Changing a nanobody against a Flavobacteriaceae YceI-like protein

The starting design is a 118-residue nanobody (VHH) that sits against loops and a helical stretch of its target, a lipid/polyisoprenoid-binding YceI-like domain-containing protein from Flavobacteriaceae. Nothing here is measured; every structure and outcome is a computer prediction.

Target sequence: MKNKLLIALVFLMVITTMTQAQHKLIFQTTSELKIDGTSTVSDWTVNASDIKGDLVLLKGFKPKEAGSLYATLTLSFPVEKMESGRGPIMNNKIKSALKSDEHPNVIYNSSENKIIAINDSSFILTSIGIVEVAGVKKPMEVNLNCTYDKKRQTLVMEGEQNLTMSMFQIEKPTAFFGKLQTMDALKVSFKIHANKK

Starting design: QVQLQESGGGLVQAGGSLRLSCAGSGRTDLIEVMAWFRQAPGKEREFVSSIRASSGSTVYRDSVKGRFTIARDNAANAVYLQMNSLKPEDTAVYYCAAVVGFDLEEYWGQGTQVTVSS

Predicted complex (target, then binder):
């Protein structure tokens, strides 16, 4: 009971200040995003850096309406700074595969966000929006496990998203007359740190 | 870039032995697989044997199992093919190949001729 009351008080306090004024939580440089994939020969990871974005809470949010958060969520990162851990040749191949000359950023913009409280300091944010990769736009629903630190006024959002190369019209690599291949399936994992202002 | 250089080919009588060598140079830190392929005149290039860089796990074409042995020197980024009990059917140009990175980029040597006389 106390844990749910504390979460309700934190939401009510944040909600009431935000219904009076626009409230912006800005992504910090400690934020992380990685892409994991597989192949017939090895597993691999690509890390994004210079991740930018925000969560902006809009006026008119009604705290007693369960599961609704009237907000925008934006995220972007430059393809140029994606890091394979395998040197500049591999990093350049990633830039070419993602067509970075024409499409320099991966971009997500939400259209709808919902909240489900779990306990005093944590909740699930379901974000519905559009992701753009290599010029291809796809609708996407992302579930974020969120933790709010009232004392520090910081938000941590964590999630995973399954994607495919073919979803964004990216040709998967093969070798040795097709005997070796990179798998189409990708897993994106992220941990976003956001602060007020 | 990776560069591959084969050596050790030649003429040998049936039942004889040869050892092929392939030295890798350049950006060899990302090699995932090294392999031997072969191509006889008028035929498609066919797989002979491979070895995974990380585990040392080997694969052989059925027709060469028990006669051929692939081995790798990870420090030298070199691969060897010991060919025993050679048959006229083994006559081909033998190619060293490597696959680099998770985008599976292929690199091939120039080939070395193996001729097995009856």
């Amino acid at each position: 009971m106390k844990n749910k009351l504390l979460i309700a008080l934190v939401f009510l306090m944040v909600i009431t200040t935000m219904t009076q004024a626009q409230h912006k939580l800005i992504f910090q440089t400690t934020s992380e995003l990685k892409i994991d994939g597989t192949s017939t020969v090895s597993d691999w990871t690509v890390n994004a850096s210079d991740i930018k974005g925000d969560l902006v809470l809009l006026k008119g949010f009604k705290p007693k309406e369960a599961g609704s958060l009237y907000a925008t969520l934006t995220l972007s990162f430059p393809v140029e700074k994606m890091e394979s851990g395998r040197g500049p040749i591999m990093n350049n191949k990633i830039k070419s595969a993602l067509k970075s000359d024409e499409h320099p950023n991966v971009i997500y913009n939400s259209s709808e966000n919902k909240i489900i409280a779990i306990n005093d300091s944590s909740f699930i944010l379901t974000s519905i929006g559009i992701v753009e990769v290599a010029g291809v736009k796809k609708p996407m629903e992302v579930n974020l496990n969120c933790t709010y630190d009232k004392k520090r006024q910081t938000l941590v959002m964590e999630g995973e998203q399954n994607l495919t190369m073919s979803m964004f019209q990216i040709e998967k690599p093969t070798a040795f007359f097709g005997k070796l291949q990179t798998m189409d399936a990708l897993k994106v994992s992220f941990k976003i740190h956001a602060n007020k202002k | 870039q990776v560069q591959l250089q084969e050596s050790g080919g030649g003429l040998v009588q049936a039942g004889g032995s040869l050892r092929l060598s392939c030295a890798g140079s350049g950006r060899t830190d990302l090699i995932e697989v090294m392999a031997w392929f072969r191509q006889a005149p008028g035929k498609e290039r066919e797989f002979v044997s491979s070895i995974r860089a990380s585990s040392g796990s080997t694969v052989y074409r059925d027709s060469v199992k028990g006669r051929f042995t692939i081995a790798r020197d990870n420090a030298a980024n070199a691969v060897y093919l010991q060919m025993n009990s050679l048959k006229p059917e083994d006559t081909a140009v033998y190619y060293c190949a490597a696959v680099v990175g998770f985008d599976l980029e292929e690199y091939w040597g120039q080939g070395t001729q193996v001729t097995v006389s009856s």

Numbering runs sequentially along each chain, with no antibody scheme. The binder's CDR3 lays F102 against target W44, M90 and I94, while binder E32 pairs with target R86, and binder D103 and E105 with target K93. Binder framework residues F37 and W108 cover target F176 and F177. Each candidate makes its changes to the baseline, the best binder so far.

1. Binder D103 forms a salt bridge with target K93, and binder L104 lies against target T174, L180 and Q181. Do D103->N and L104->V make a tighter or a looser binder? Much looser, by prediction. No reliable pose emerges. Valine may be too short to reach the target loop, though the two effects cannot be separated.

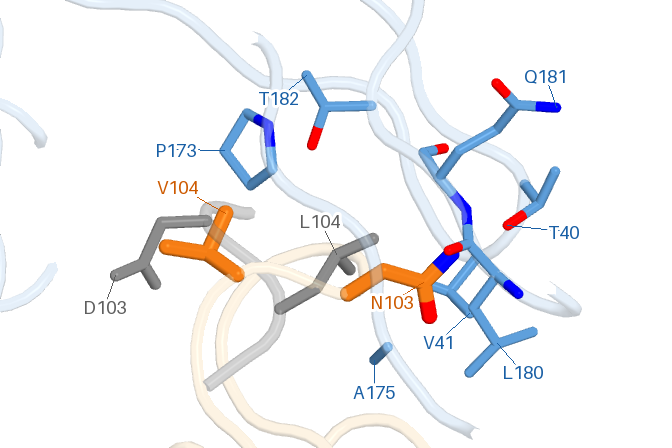
D103->N and L104->V overlaid on the baseline pose near target P173, L180 and Q181, with old side chains gray, new ones orange and target residues blue. Here and below, any dashes link polar atoms that lie close in one sampled model; the description keeps to bonds found in a majority of the models.

2. Binder A97 touches target F176, and binder L104 meets target L180. Is binding diminished by A97->G with L104->E? Yes, predicted binding is greatly diminished. The binder's placement is uncertain, perhaps because glycine removes a packing methyl group while glutamate brings charge to a largely nonpolar spot.

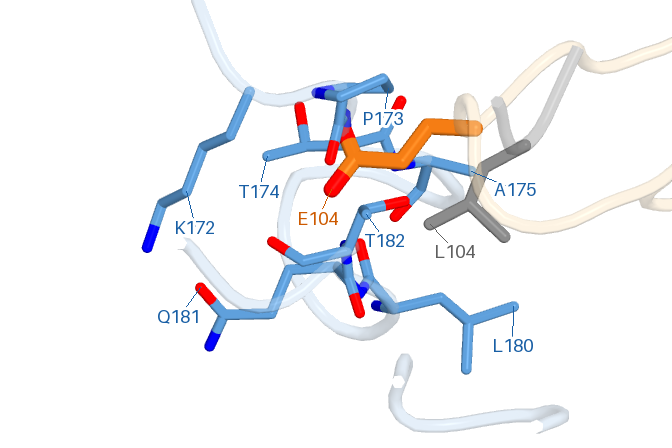
L104->E overlaid on the baseline pose, beside target T174, L180 and Q181.

3. Binder S57 has no lasting target contact, while binder F102 touches target W44, V46, S84, R86, M90 and I94. Does binding rise after S57->A and F102->P? No, it is predicted to fall. There is no dependable pose, and this baseline may rely on the ring's broad contact.

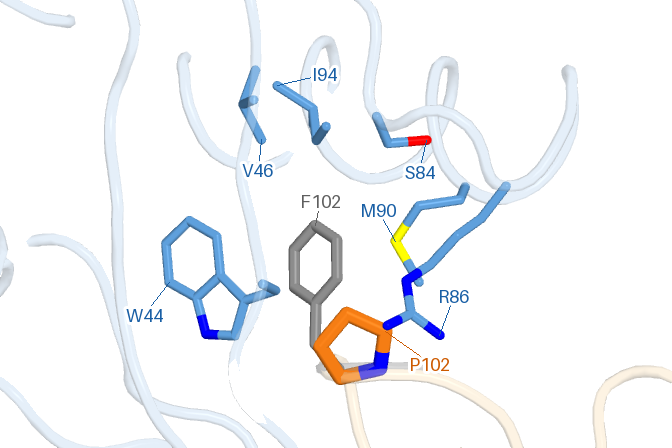
F102->P among target W44, V46, M90 and I94.

4. Binder L30 leans on target R86, which also borders the binder's F102 ring. Would you expect L30->R with F102->P to help the binder engage? No, it should hinder engagement. The pose is again unresolved, and the shared proline suggests that losing the ring is costly in this setting.

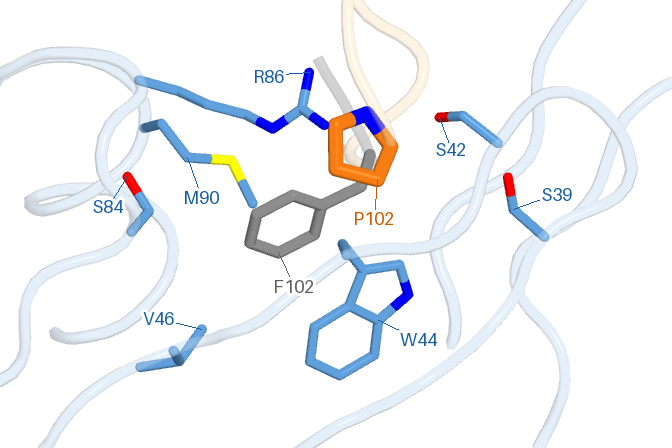
F102->P near target S42, W44, R86 and M90.

5. Binder R27 grazes target R86 and I89, and binder L104 rests on target L180 and Q181. Should a candidate with R27->Q and L104->Y take priority? No, its predicted binding drops sharply. It finds no convincing placement. Tyrosine may be too bulky for the space leucine fills.

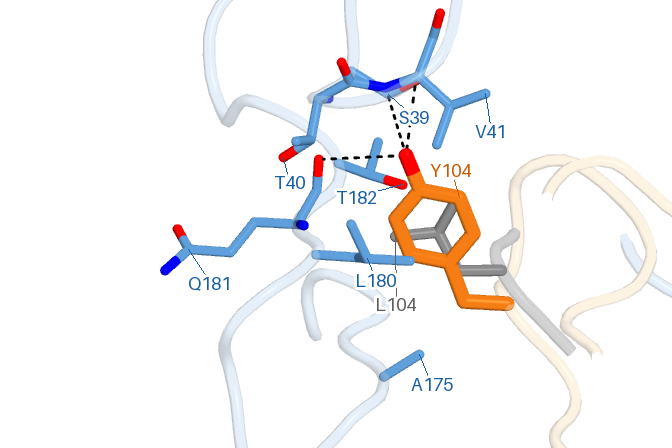
L104->Y beside target V41, A175, L180 and Q181.

6. Binder R52 hydrogen-bonds to the backbone of target V41, and binder G101 brushes target R86 and M90. Is the candidate with R52->P and G101->I predicted to bind more strongly? No, it appears to bind far more weakly. Its contacts cannot be assigned. Proline could distort CDR2, and isoleucine could crowd the CDR3 turn.

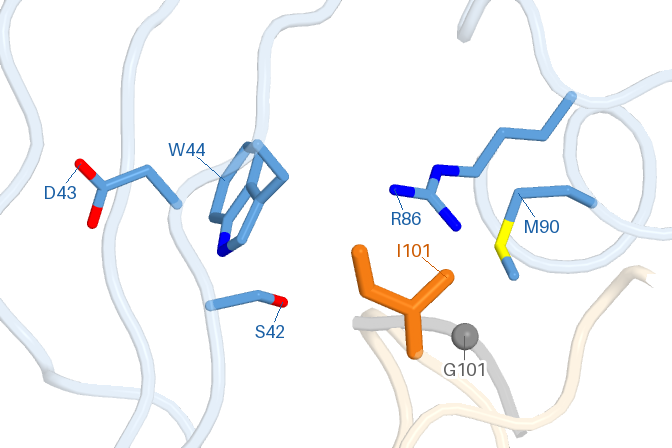
G101->I near target W44, R86 and M90.

7. Binder D103 and E105 both pair with target K93. Is the binder tighter or looser with D103->K and E105->D? Far looser, as modelled. No clear pose forms. The new lysine may repel target K93, and the shorter aspartate may reach it less easily.

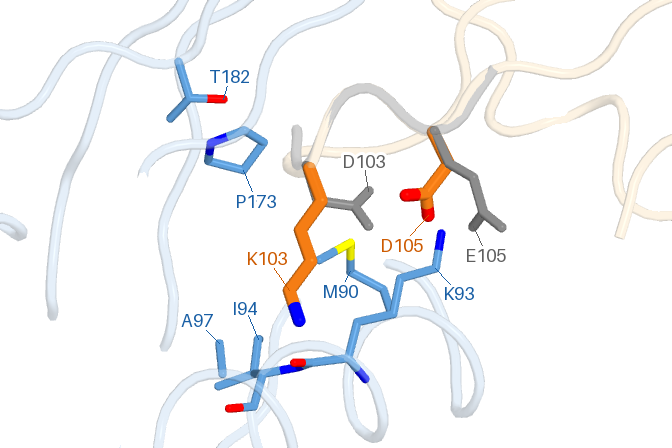
D103->K and E105->D overlaid on the baseline pose near target M90, K93 and P173.

8. Binder V99 sits against target A175, F176 and L180, and binder D103 against target M90, K93 and P173. Do V99->I and D103->E diminish binding? Yes, severely in the prediction. The pose is unreliable. Each change keeps the chemistry but adds a carbon, which suggests that shape matters at one or both sites.

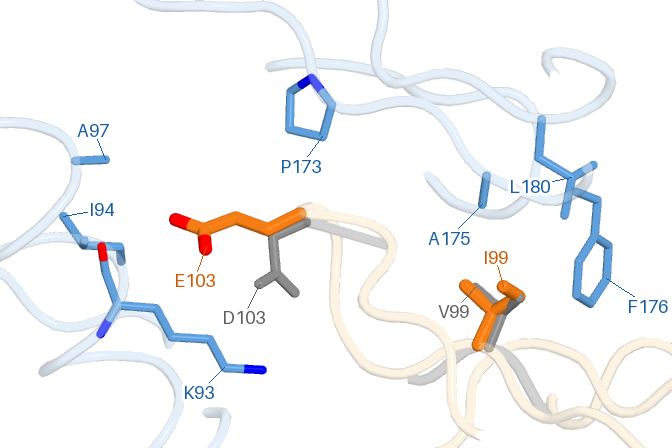
V99->I and D103->E with target K93, P173, F176 and L180.

9. Binder V99 and E106 both touch target A175 and F176, and the glutamate hydrogen-bonds to the latter's backbone. Does binding rise after V99->K and E106->W? No, computed binding falls steeply. The binder has no settled position. Lysine probably puts charge into a greasy patch, and tryptophan's side chain cannot accept that hydrogen bond.

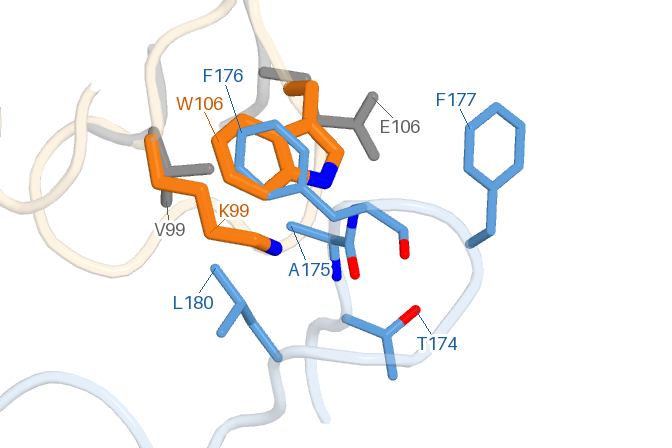
V99->K and E106->W overlaid on the baseline pose near target A175, F176 and L180.

10. Binder E32 contacts target V41, S42 and R86, while binder D103 bridges to target K93. Would you expect E32->D with D103->F to help engagement? Yes, it should help, and this candidate becomes the baseline. Binder F103 gives up the salt bridge but still touches target M90, K93 and P173, and adds target I94 and A97. Binder D32 keeps its salt bridge to target R86 but loses the hydrogen bond to target S42. Elsewhere, binder L104 gains target V41, and binder L30 eases off target R86. Fuller nonpolar packing on the helix is a likely reason, although neither change is tested alone.

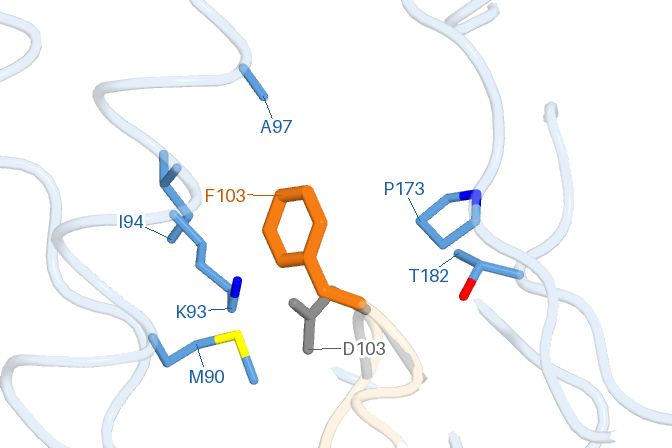
D103->F among target M90, K93, I94, A97 and P173.

11. Binder R52 now hydrogen-bonds to the backbone of target T40, and binder V99 meets target F176 and L180. Do R52->V and V99->M deserve priority? No, expected binding is much weaker. No trustworthy pose results. Methionine may overfill valine's niche, while the short side chain at binder position 52 may not reach the target.

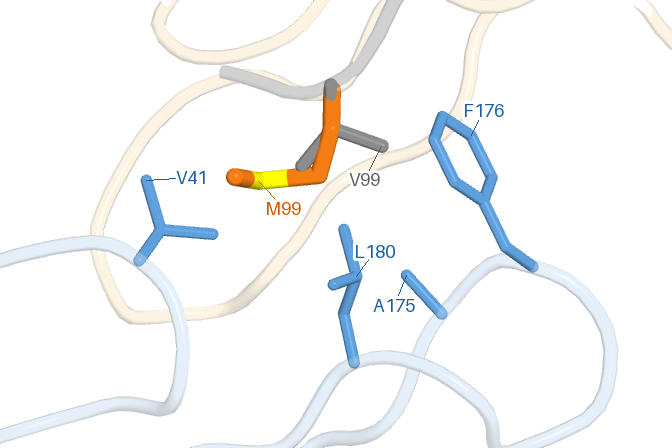
V99->M beside target A175, F176 and L180.

12. Binder G101 skims target V41, R86 and M90, and binder F102 nestles against target W44, V46 and I94. Are G101->P and F102->Y predicted to strengthen binding? No, it appears far weaker. The arrangement is uncertain. Proline may forbid a bend that glycine allows, or the tyrosine hydroxyl may fit poorly.

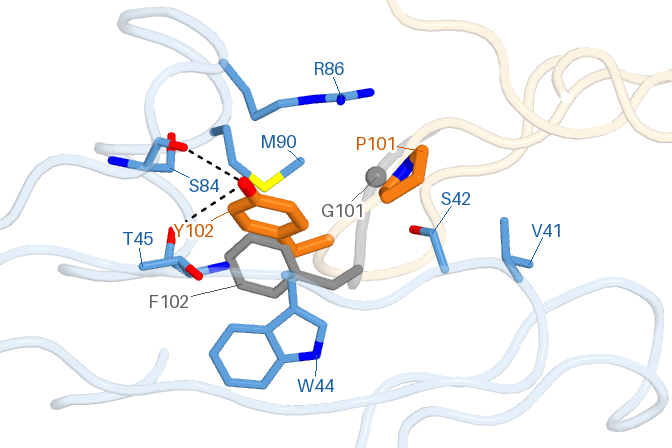
G101->P and F102->Y near target V41, W44, R86 and M90.

13. Binder L30 has only glancing contact with target R86, as binder A98 does with target F176. Do L30->V and A98->R give a tighter or a looser binder? Looser, by prediction. Binder V30 grazes target S42 and R86, binder R98 grazes target F176, and binder L104 loses target V41. The arginine may shift CDR3, but these small differences do not clearly explain the result.

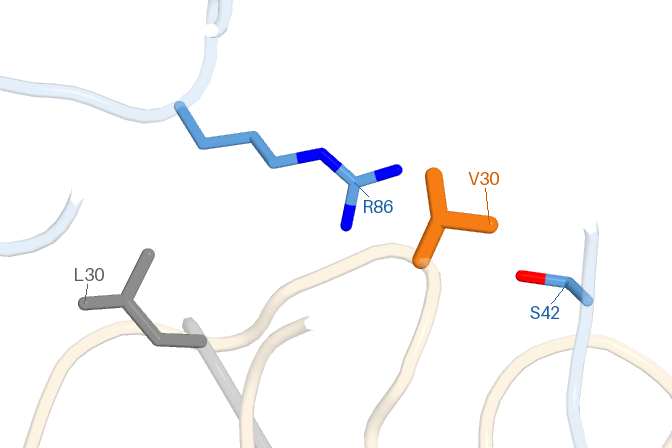
L30->V near target S42 and R86, with the baseline binder overlaid on the candidate's pose.

14. Binder V33 and L104 both touch target V41 and L180, and the leucine also meets target P173, T174, A175 and Q181. Is binding diminished by V33->P with L104->M? Yes, modelled binding is heavily diminished. No firm pose appears. Proline may bend CDR1, and methionine may lack the branched shape that suits the leucine site.

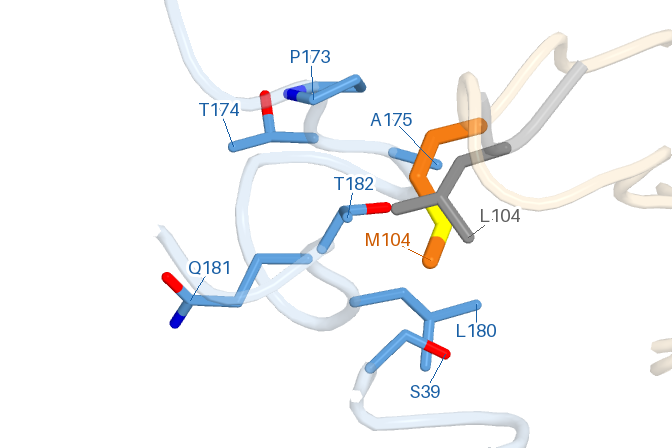
L104->M among target P173, T174, L180 and Q181.

15. Binder R52 bonds to the backbone of target T40, while binder S54 makes no consistent contact. Does binding rise after R52->Y and S54->R? Yes, it is predicted to rise, and both changes enter the baseline. Binder Y52 trades the hydrogen bond for packing against target V41, and binder R54 finds no regular partner. A ring covering the nonpolar valine is a plausible reason, though the arginine may contribute indirectly.

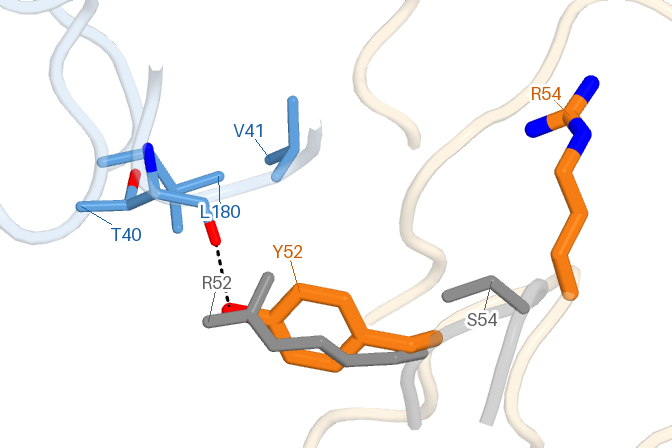
R52->Y and S54->R with target T40, V41 and L180.

16. Binder L30 just brushes target R86, and binder F102 contacts target W44, V46, S84, R86, M90 and I94. Would you expect L30->S with F102->P to help engagement? Yes, it should help, and both changes are kept. Binder S30 has no stable contact. Binder P102 retains target W44, R86 and M90, along with the backbone hydrogen bond to target T182. Binder F103 leaves target A97 but gains target W44 and a backbone hydrogen bond to target K93. Binder V33 exchanges target V41 for F176, and binder V99 loses target A175. The same proline accompanies predicted losses in candidates 3 and 4. Here the neighboring phenylalanine may take over the missing ring's role while proline stiffens the loop, though the other sequence differences could also matter.

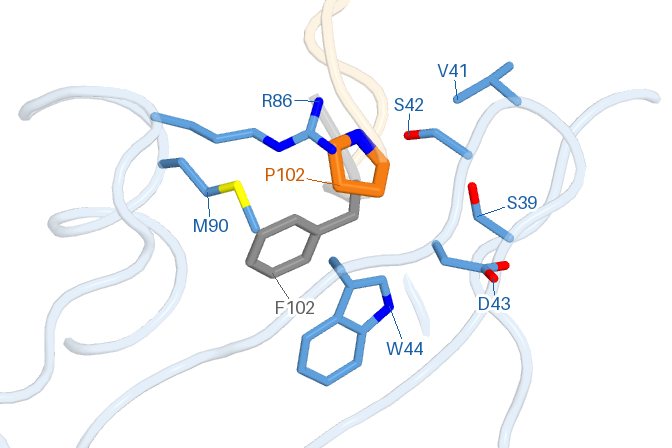
F102->P beside target V41, W44, R86 and M90.

Candidate 16 is the best design overall and is predicted to bind far better than the start. It carries L30->S, E32->D, R52->Y, S54->R, F102->P and D103->F.

Final design: QVQLQESGGGLVQAGGSLRLSCAGSGRTDSIDVMAWFRQAPGKEREFVSSIYARSGSTVYRDSVKGRFTIARDNAANAVYLQMNSLKPEDTAVYYCAAVVGPFLEEYWGQGTQVTVSS

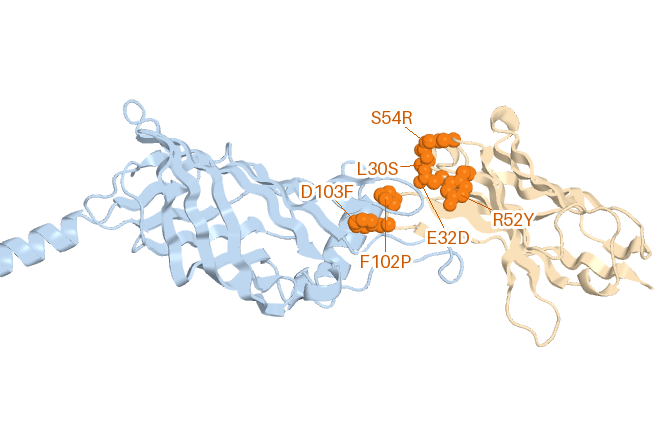
The whole final complex, with the target pale blue, the binder pale orange and side chains that differ from the start as orange spheres.

The predictions favor a closely fitted, largely nonpolar interface led by CDR3. At binder position 103 they prefer phenylalanine, spanning target W44, M90, K93, I94 and P173, over the acidic, basic and amide side chains tried. Proline at binder 102 is favored only in a design that has this ring beside it. Binder L104 and V99 suit the target loop around L180, and binder Y52 and D32 cover target V41. Target F176 and F177 are enclosed by the binder's small V33, A35 and A97, its aromatic F37 and W108, and its R45, with binder E106 hydrogen-bonding to the target backbone.

Because all changes come in pairs, advice about any single position is an inference. With that limit, the predictions favor keeping glycine at binder 101 and leucine at 104, and avoiding anything larger than valine at 99, charge at 99 or 104, or a loop with no aromatic ring at either 102 or 103.